# Designing a nanobody against the oxidoreductase YlbE

The target is the bacterial oxidoreductase YlbE, possibly just one domain of it.

Target sequence: MYLASSELDWVILRPGTLVDSQGSGKVSAGLAIAYGEIPRDDVAAVLAALVERPGISRQIIELTQGATPIDLALSTLIPR

Starting nanobody: QVQLVESGGGLVQAGGTLKLSCAASGSISSMPLMAWYRQAPGKQRELVASIYKDGTITYADSVKGRFTISKDNAENTLYLRMNSLKPEDTAVYYCKATNIEGFIQLRYWGQGTQVTVSS

Folding the sequences together gives this model.
Amino acid sequence: MYLASSELDWVILRPGTLVDSQGSGKVSAGLAIAYGEIPRDDVAAVLAALVERPGISRQIIELTQGATPIDLALSTLIPR
Amino acid sequence: QVQLVESGGGLVQAGGTLKLSCAASGSISSMPLMAWYRQAPGKQRELVASIYKDGTITYADSVKGRFTISKDNAENTLYLRMNSLKPEDTAVYYCKATNIEGFIQLRYWGQGTQVTVSS
């Protein structure tokens, strides 16, 4: 994969099944999460939150609806 | 690929004004988001100001009312006008352009320009 091997600052979201239900502001995010659904509004909120987090870089983030507020879920993805 | 080059940094006394420029190697009119970040020694890089393609502008609370972000699409240049500068504004200032294609974010960074505010 050209993007994964590059020196660029990239992030890729892999959301689960997109649905039109109202966004909850809570997700399950990580590299290997269970398959599930996610409201489109929550995907958009995660995309916006990623703009503000340059510390999350060169990662593929799998994303479904879940129980964790978006800000907290993304905080766990910052490398130590 | 977009290359970004910042300029306009320097040494200035507290209360002074600087205008930073970020020249882009390609068109910026279609970029969903452009922003200025800064990094002081020993601190994490922090957002200073952002401008979205739709014209939405945000500022960090610490610079609100003193800094103005703008862009000139014809010149492919992002600006940061900094007024009433304080020593705590001392940092390397970085230009960022973010391209979003579907679920992929590509973030292009400049090399930075030093701003030093003396008391």

The target site includes a strand around D9 to L13, a helix carrying V43, L47, L50 and V51, and the loop from E52 to S57. At the start, the binder's CDR3 pairs with that strand through the backbones of F103, Q105 and R107.

Numbering runs sequentially along each chain, and residues belong to the binder unless marked as the target's. All structures and outcomes here are computed rather than measured, so real binding may differ.

## Round 1

Problem: Does the Q105L/L106R variant gain or lose predicted affinity against the starting design?

Solution: It gains predicted affinity and becomes the running best. In CDR3, L105 gives up glutamine's hydrogen bond to the target's L47 backbone but still rests against target L50 and V51, while R106 loosens its hold on target L3 and W10. Leucine plausibly suits the nonpolar helix, though neither mutation is tested alone.

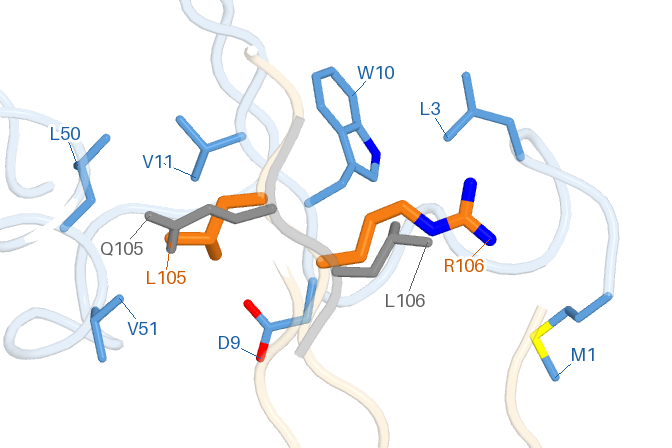
Q105L/L106R near target L3, W10, L50 and V51, with old side chains gray, new ones orange and target residues blue. Dashes in these pictures mark polar contacts in a single prediction; the text goes by what most predictions agree on, which may be fewer bonds.

## Round 2

Problem: Does P32D/Y52T/T58K/I104V compromise binding?

Solution: No, predicted binding is about the same, and the running best stays. Positions 32 and 52 let go of target V51 and E52, while K58 in CDR2 forms a salt bridge with target E52 and V104 still touches target I12. Losses and gains may cancel.

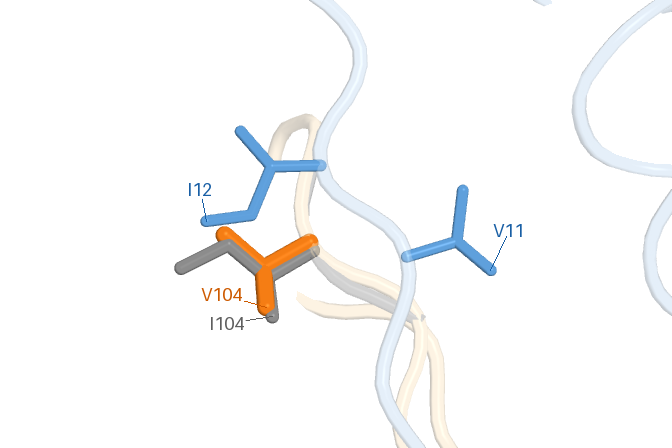
I104V beside target V11 and I12.

## Round 3

Problem: Is the Y52N/F103V/I104L/L105G variant a poorer binder than the running best?

Solution: Yes, it is predicted to be far poorer, with no reliable placement on the target. F103 normally covers target L13, P15, L18 and V43, and L105 covers target L50 and V51. Shrinking both probably removes too much hydrophobic surface.

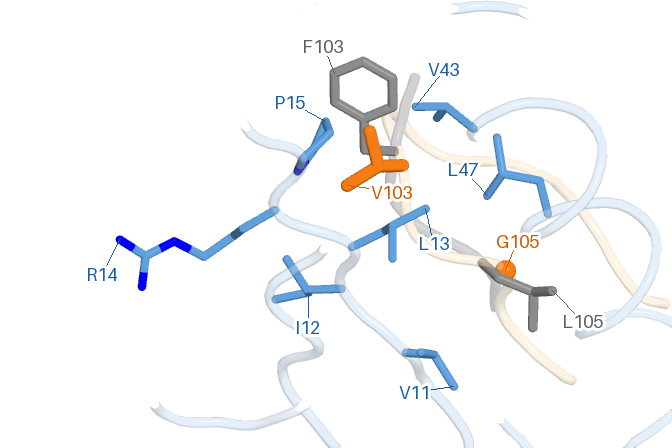
F103V/L105G, laid onto the earlier pose, near target L13, P15, V43 and L47.

## Round 4

Problem: Does P32Y/L33K/F103Y/L105A leave binding better or worse?

Solution: Far worse in the prediction, and the binder shifts. Y103 keeps most of phenylalanine's contacts and K33 pairs with target E52, but A105 cannot reach target L50 and V51. That lost packing is one plausible cause.

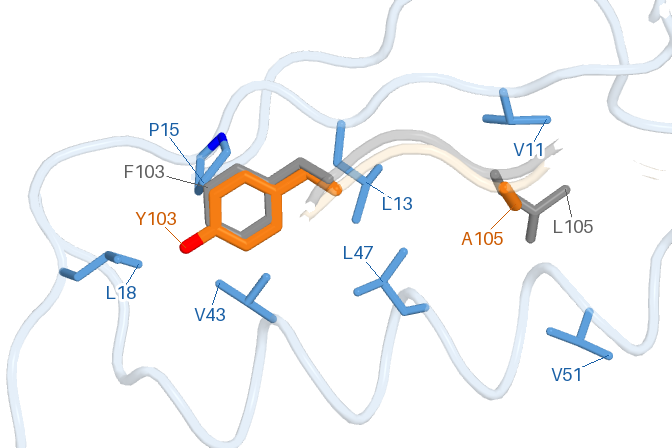
F103Y/L105A near target L13, P15, V43 and V51.

## Round 5

Problem: A colleague thinks I100L/G102I weakens binding. Do you agree?

Solution: Yes, predicted binding is far weaker, and no dependable complex emerges. In the running best, I100 lies against target L47 and G102 just grazes it. A branched side chain in place of glycine may crowd this part of CDR3 or restrict its backbone.

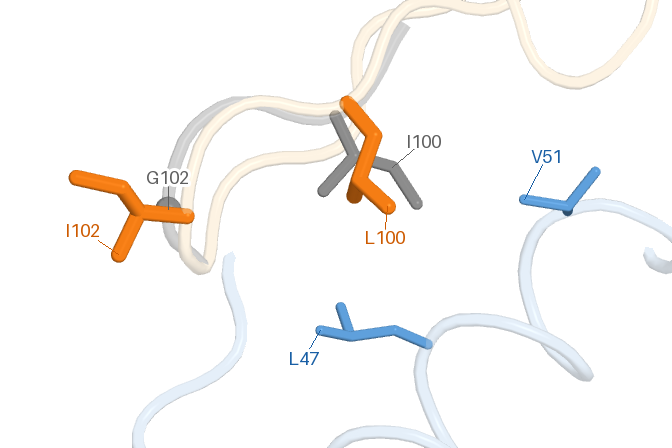
I100L/G102I beside target L47 and V51.

## Round 6

Problem: Could L33D/K53R/T58K/T98V boost affinity?

Solution: Yes, a boost is predicted, and this becomes the running best. V98 offers target V51 a methyl group in place of a hydroxyl, which may suit it better. D33 still touches that valine, while R53 and K58 make no lasting contact. Y37 regains target P54 and K96 regains the target's V51 backbone, but no single mutation can take the credit.

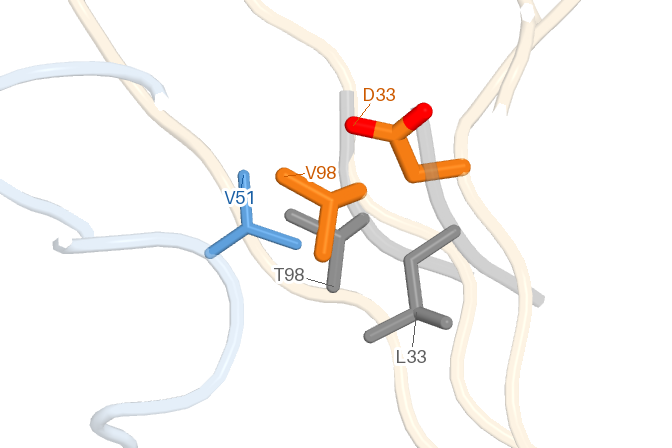
L33D/T98V beside target V51.

## Round 7

Problem: Does the L105N variant gain or lose affinity?

Solution: It loses a great deal of predicted affinity, and its placement becomes uncertain. Asparagine is close to leucine in size but polar, which suggests that target L50 and V51 need a hydrophobic partner here.

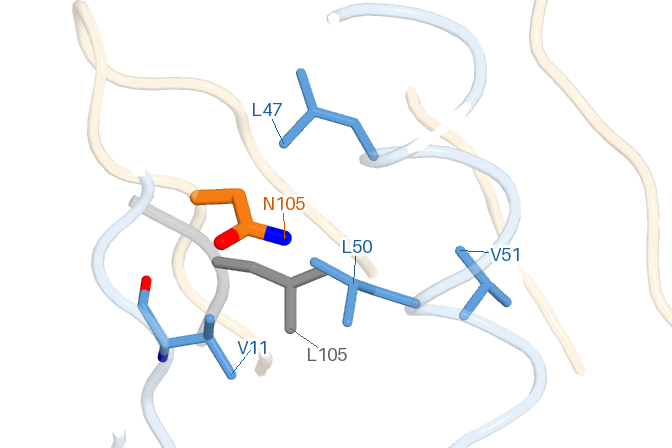
L105N near target V11, L47, L50 and V51.

## Round 8

Problem: Does K96Y compromise binding?

Solution: Yes, modelled binding suffers. At the base of CDR3, tyrosine keeps the hydrogen bond to the target's V51 backbone but loses lysine's salt bridge with target E52, and L105 slips off target V51. A new bridge from K58 to target E52 apparently fails to compensate.

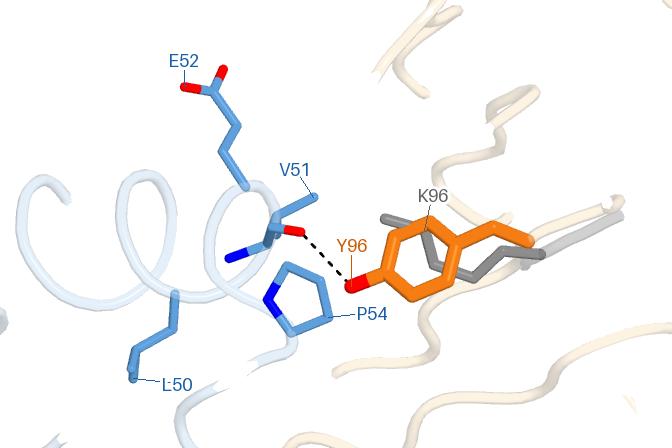
K96Y near target V51, E52 and P54.

## Round 9

Problem: Is the N99R variant a poorer binder than the running best?

Solution: No, it is predicted to bind better and becomes the running best. Neither side chain at this CDR3 position steadily touches the target, and Y52 eases away from target E52. The contacts do not explain the gain.

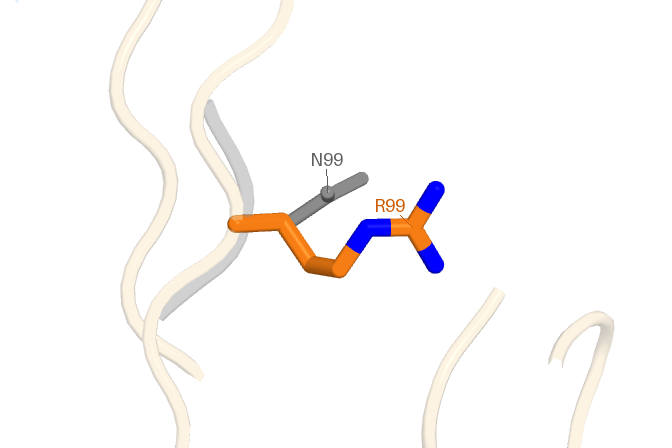
N99R, with no target residue close enough to draw.

## Round 10

Problem: Does R107T leave binding better or worse?

Solution: Predicted binding is far worse, and the binder moves. R107 forms a salt bridge with target D9, leans on target P54 and hydrogen-bonds to the backbone of target L50, V51, R53 and I56. Threonine keeps only the backbone pairing with target D9, so arginine's reach and charge both seem to matter.

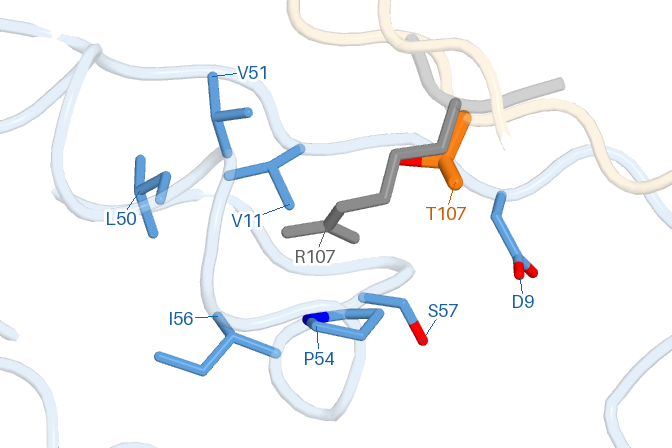
R107T near target D9, L50, V51, P54 and I56.

## Round 11

Problem: A colleague expects D33I/A35K/I100E/L105T to weaken binding. Is that so?

Solution: Yes, computed binding is far weaker. T105 loses the packing against target L50 and V51, and E100 puts a charge against nonpolar target L47. Either could outweigh the new salt bridge from K35 to target E52.

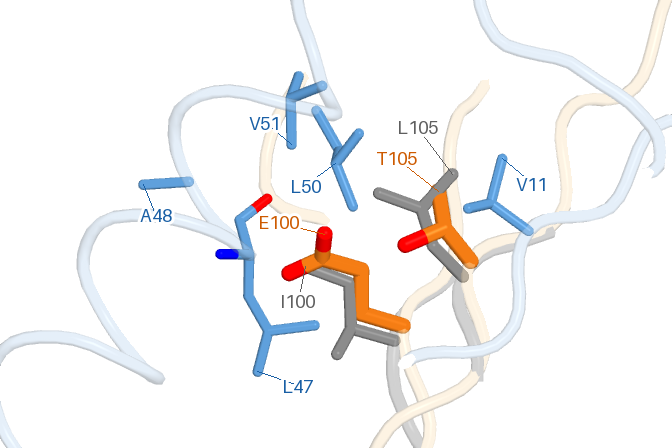
I100E/L105T near target L47, L50 and V51.

## Round 12

Problem: Could I104V alone boost affinity?

Solution: No, predicted binding stays about level, and I104 is retained. Both side chains touch target I12, so isoleucine's extra carbon appears to add little.

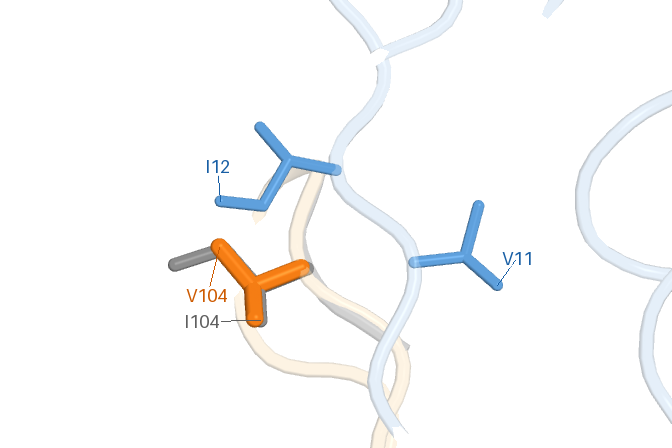
I104V next to target V11 and I12.

## Round 13

Problem: Does the S50G/Y52T/L105F/R107V variant gain or lose affinity?

Solution: Predicted affinity falls steeply, with no trustworthy binding arrangement. V107 cannot supply arginine's salt bridge or side-chain hydrogen bonds, and F105 may be too bulky beside target L50 and V51. The two CDR2 positions had only glancing contacts to lose.

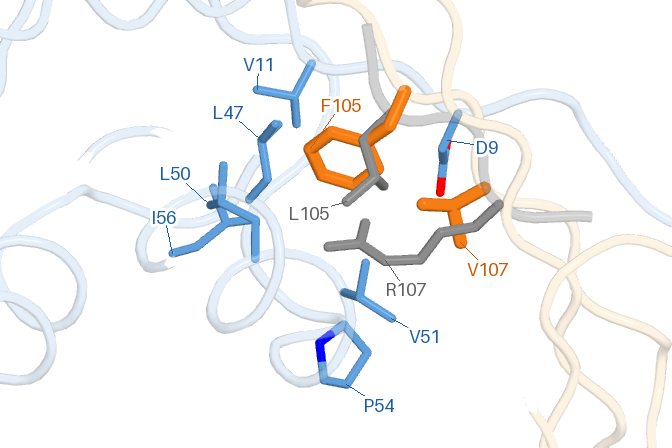
L105F/R107V near target D9, L50, V51 and P54.

## Round 14

Problem: Does Y52F/K96S/F103Y/I104L compromise binding?

Solution: Yes, binding is predicted to weaken. Y103 and L104 preserve the old contacts, and F52 settles against target V51 and E52, but S96 loses lysine's bonds to both. The binder shifts, and R107 loses its salt bridge with target D9. Removing K96 is a plausible contributor.

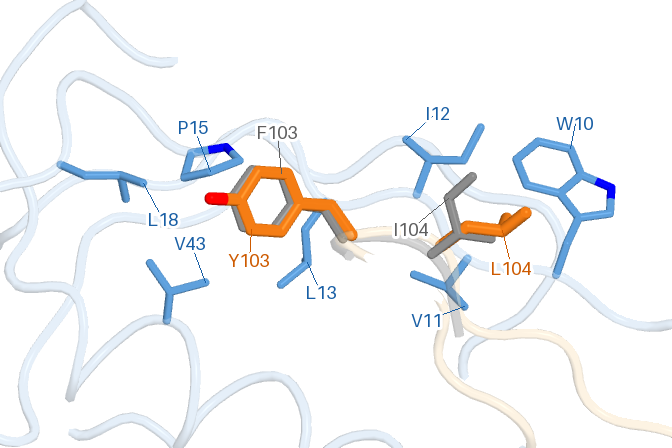
F103Y/I104L near target I12, L13, P15 and V43.

## Round 15

Problem: Is the D33R variant a poorer binder than the running best?

Solution: Yes, far poorer by prediction. R33 in CDR1 presses on target V51 and forms a salt bridge with target E52, but K96 and Y37 lose their bonds to that glutamate, and Y37 leaves target P54. The new arginine seems to displace more useful partners.

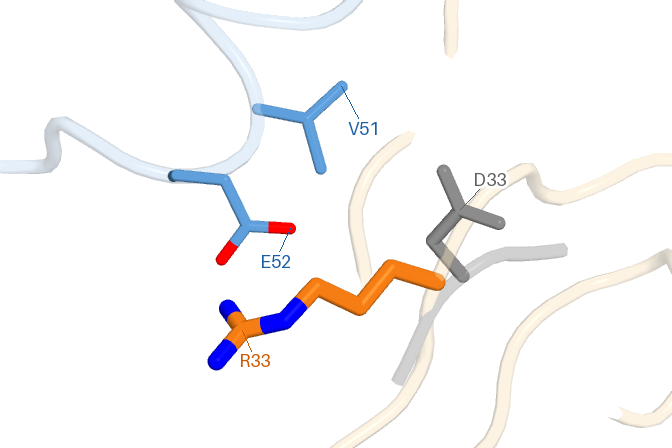
D33R beside target V51 and E52.

## Round 16

Problem: Does L105P/R107S leave binding better or worse?

Solution: Modelled binding is far worse, and the binder finds no convincing position. Proline lacks the backbone NH used in strand pairing, probably upsetting the link to target V11, while serine is too short to replace arginine between target D9 and the loop.

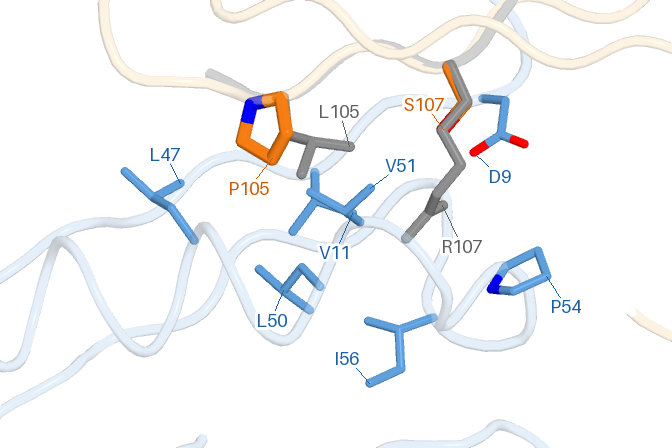
L105P/R107S, laid onto the earlier pose, near target D9, V11, L50 and V51.

## Round 17

Problem: A colleague suspects that D33R/M34A/I57R/R106E weakens binding. What is your opinion?

Solution: The prediction agrees, by a wide margin. The binder shifts, and R33 again engages target E52 while K96 and Y37 lose it. E106 also gives up contact with target S6 and brings a negative charge near target D9, which may add to the cost. A34 and R57 make no steady contact.

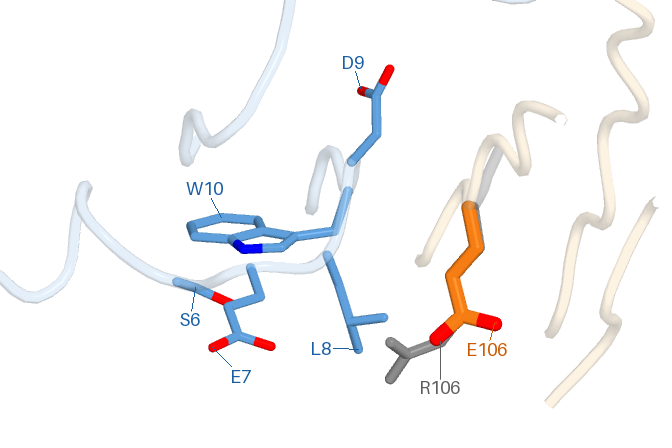
R106E near target S6, D9 and W10.

## Round 18

Problem: Could I100V/R107H boost affinity?

Solution: No, a large drop is predicted. V100 still touches target L47, and H107 lies against target D9, V51 and P54, but arginine's salt bridge and side-chain hydrogen bonds are gone. Packing alone apparently cannot replace them.

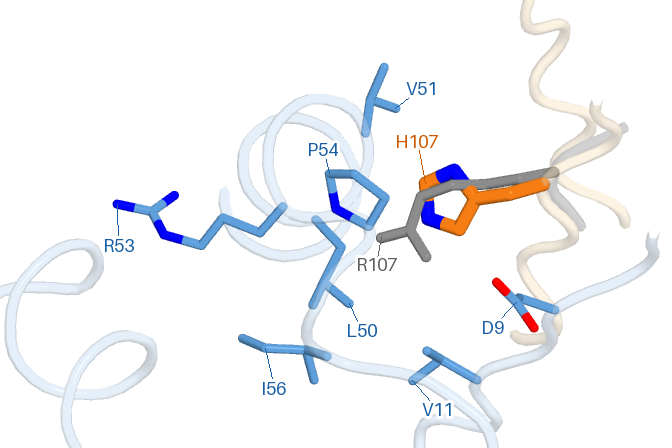
R107H near target D9, V51, P54 and I56.

## What this target wants

The best design comes from round 9 and carries L33D/K53R/T58K/T98V/N99R/Q105L/L106R. It is predicted to bind far better than the starting nanobody.

Final sequence: QVQLVESGGGLVQAGGTLKLSCAASGSISSMPDMAWYRQAPGKQRELVASIYRDGTIKYADSVKGRFTISKDNAENTLYLRMNSLKPEDTAVYYCKAVRIEGFILRRYWGQGTQVTVSS

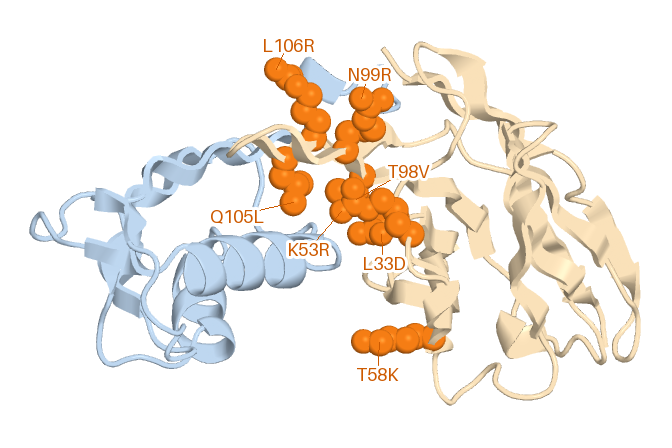
The final complex, with the target pale blue, the binder pale orange and side chains that differ from the start as orange spheres.

The predictions favor a CDR3 that pairs its backbone with target D9, V11 and L13 while covering the helix with nonpolar side chains. Leucine suits position 105, against target L50 and V51, and is accompanied by V98, I100 and F103, whose separate contributions are untested. Position 104 accepts isoleucine or valine.

They also favor well-placed polar groups: R107 linking target D9 to the backbone around the helix end, and K96 sharing target E52 with framework Y37. R99 helps for reasons the contacts do not reveal.

The predictions argue against shortening R107, replacing K96 or making position 105 polar. Mutations tested only in combination also caution against small residues, phenylalanine or proline at 105, and bulk at 102. Arginine at 33 is disfavored too, which suggests that a new salt bridge to target E52 is a poor trade when it displaces the partners already there.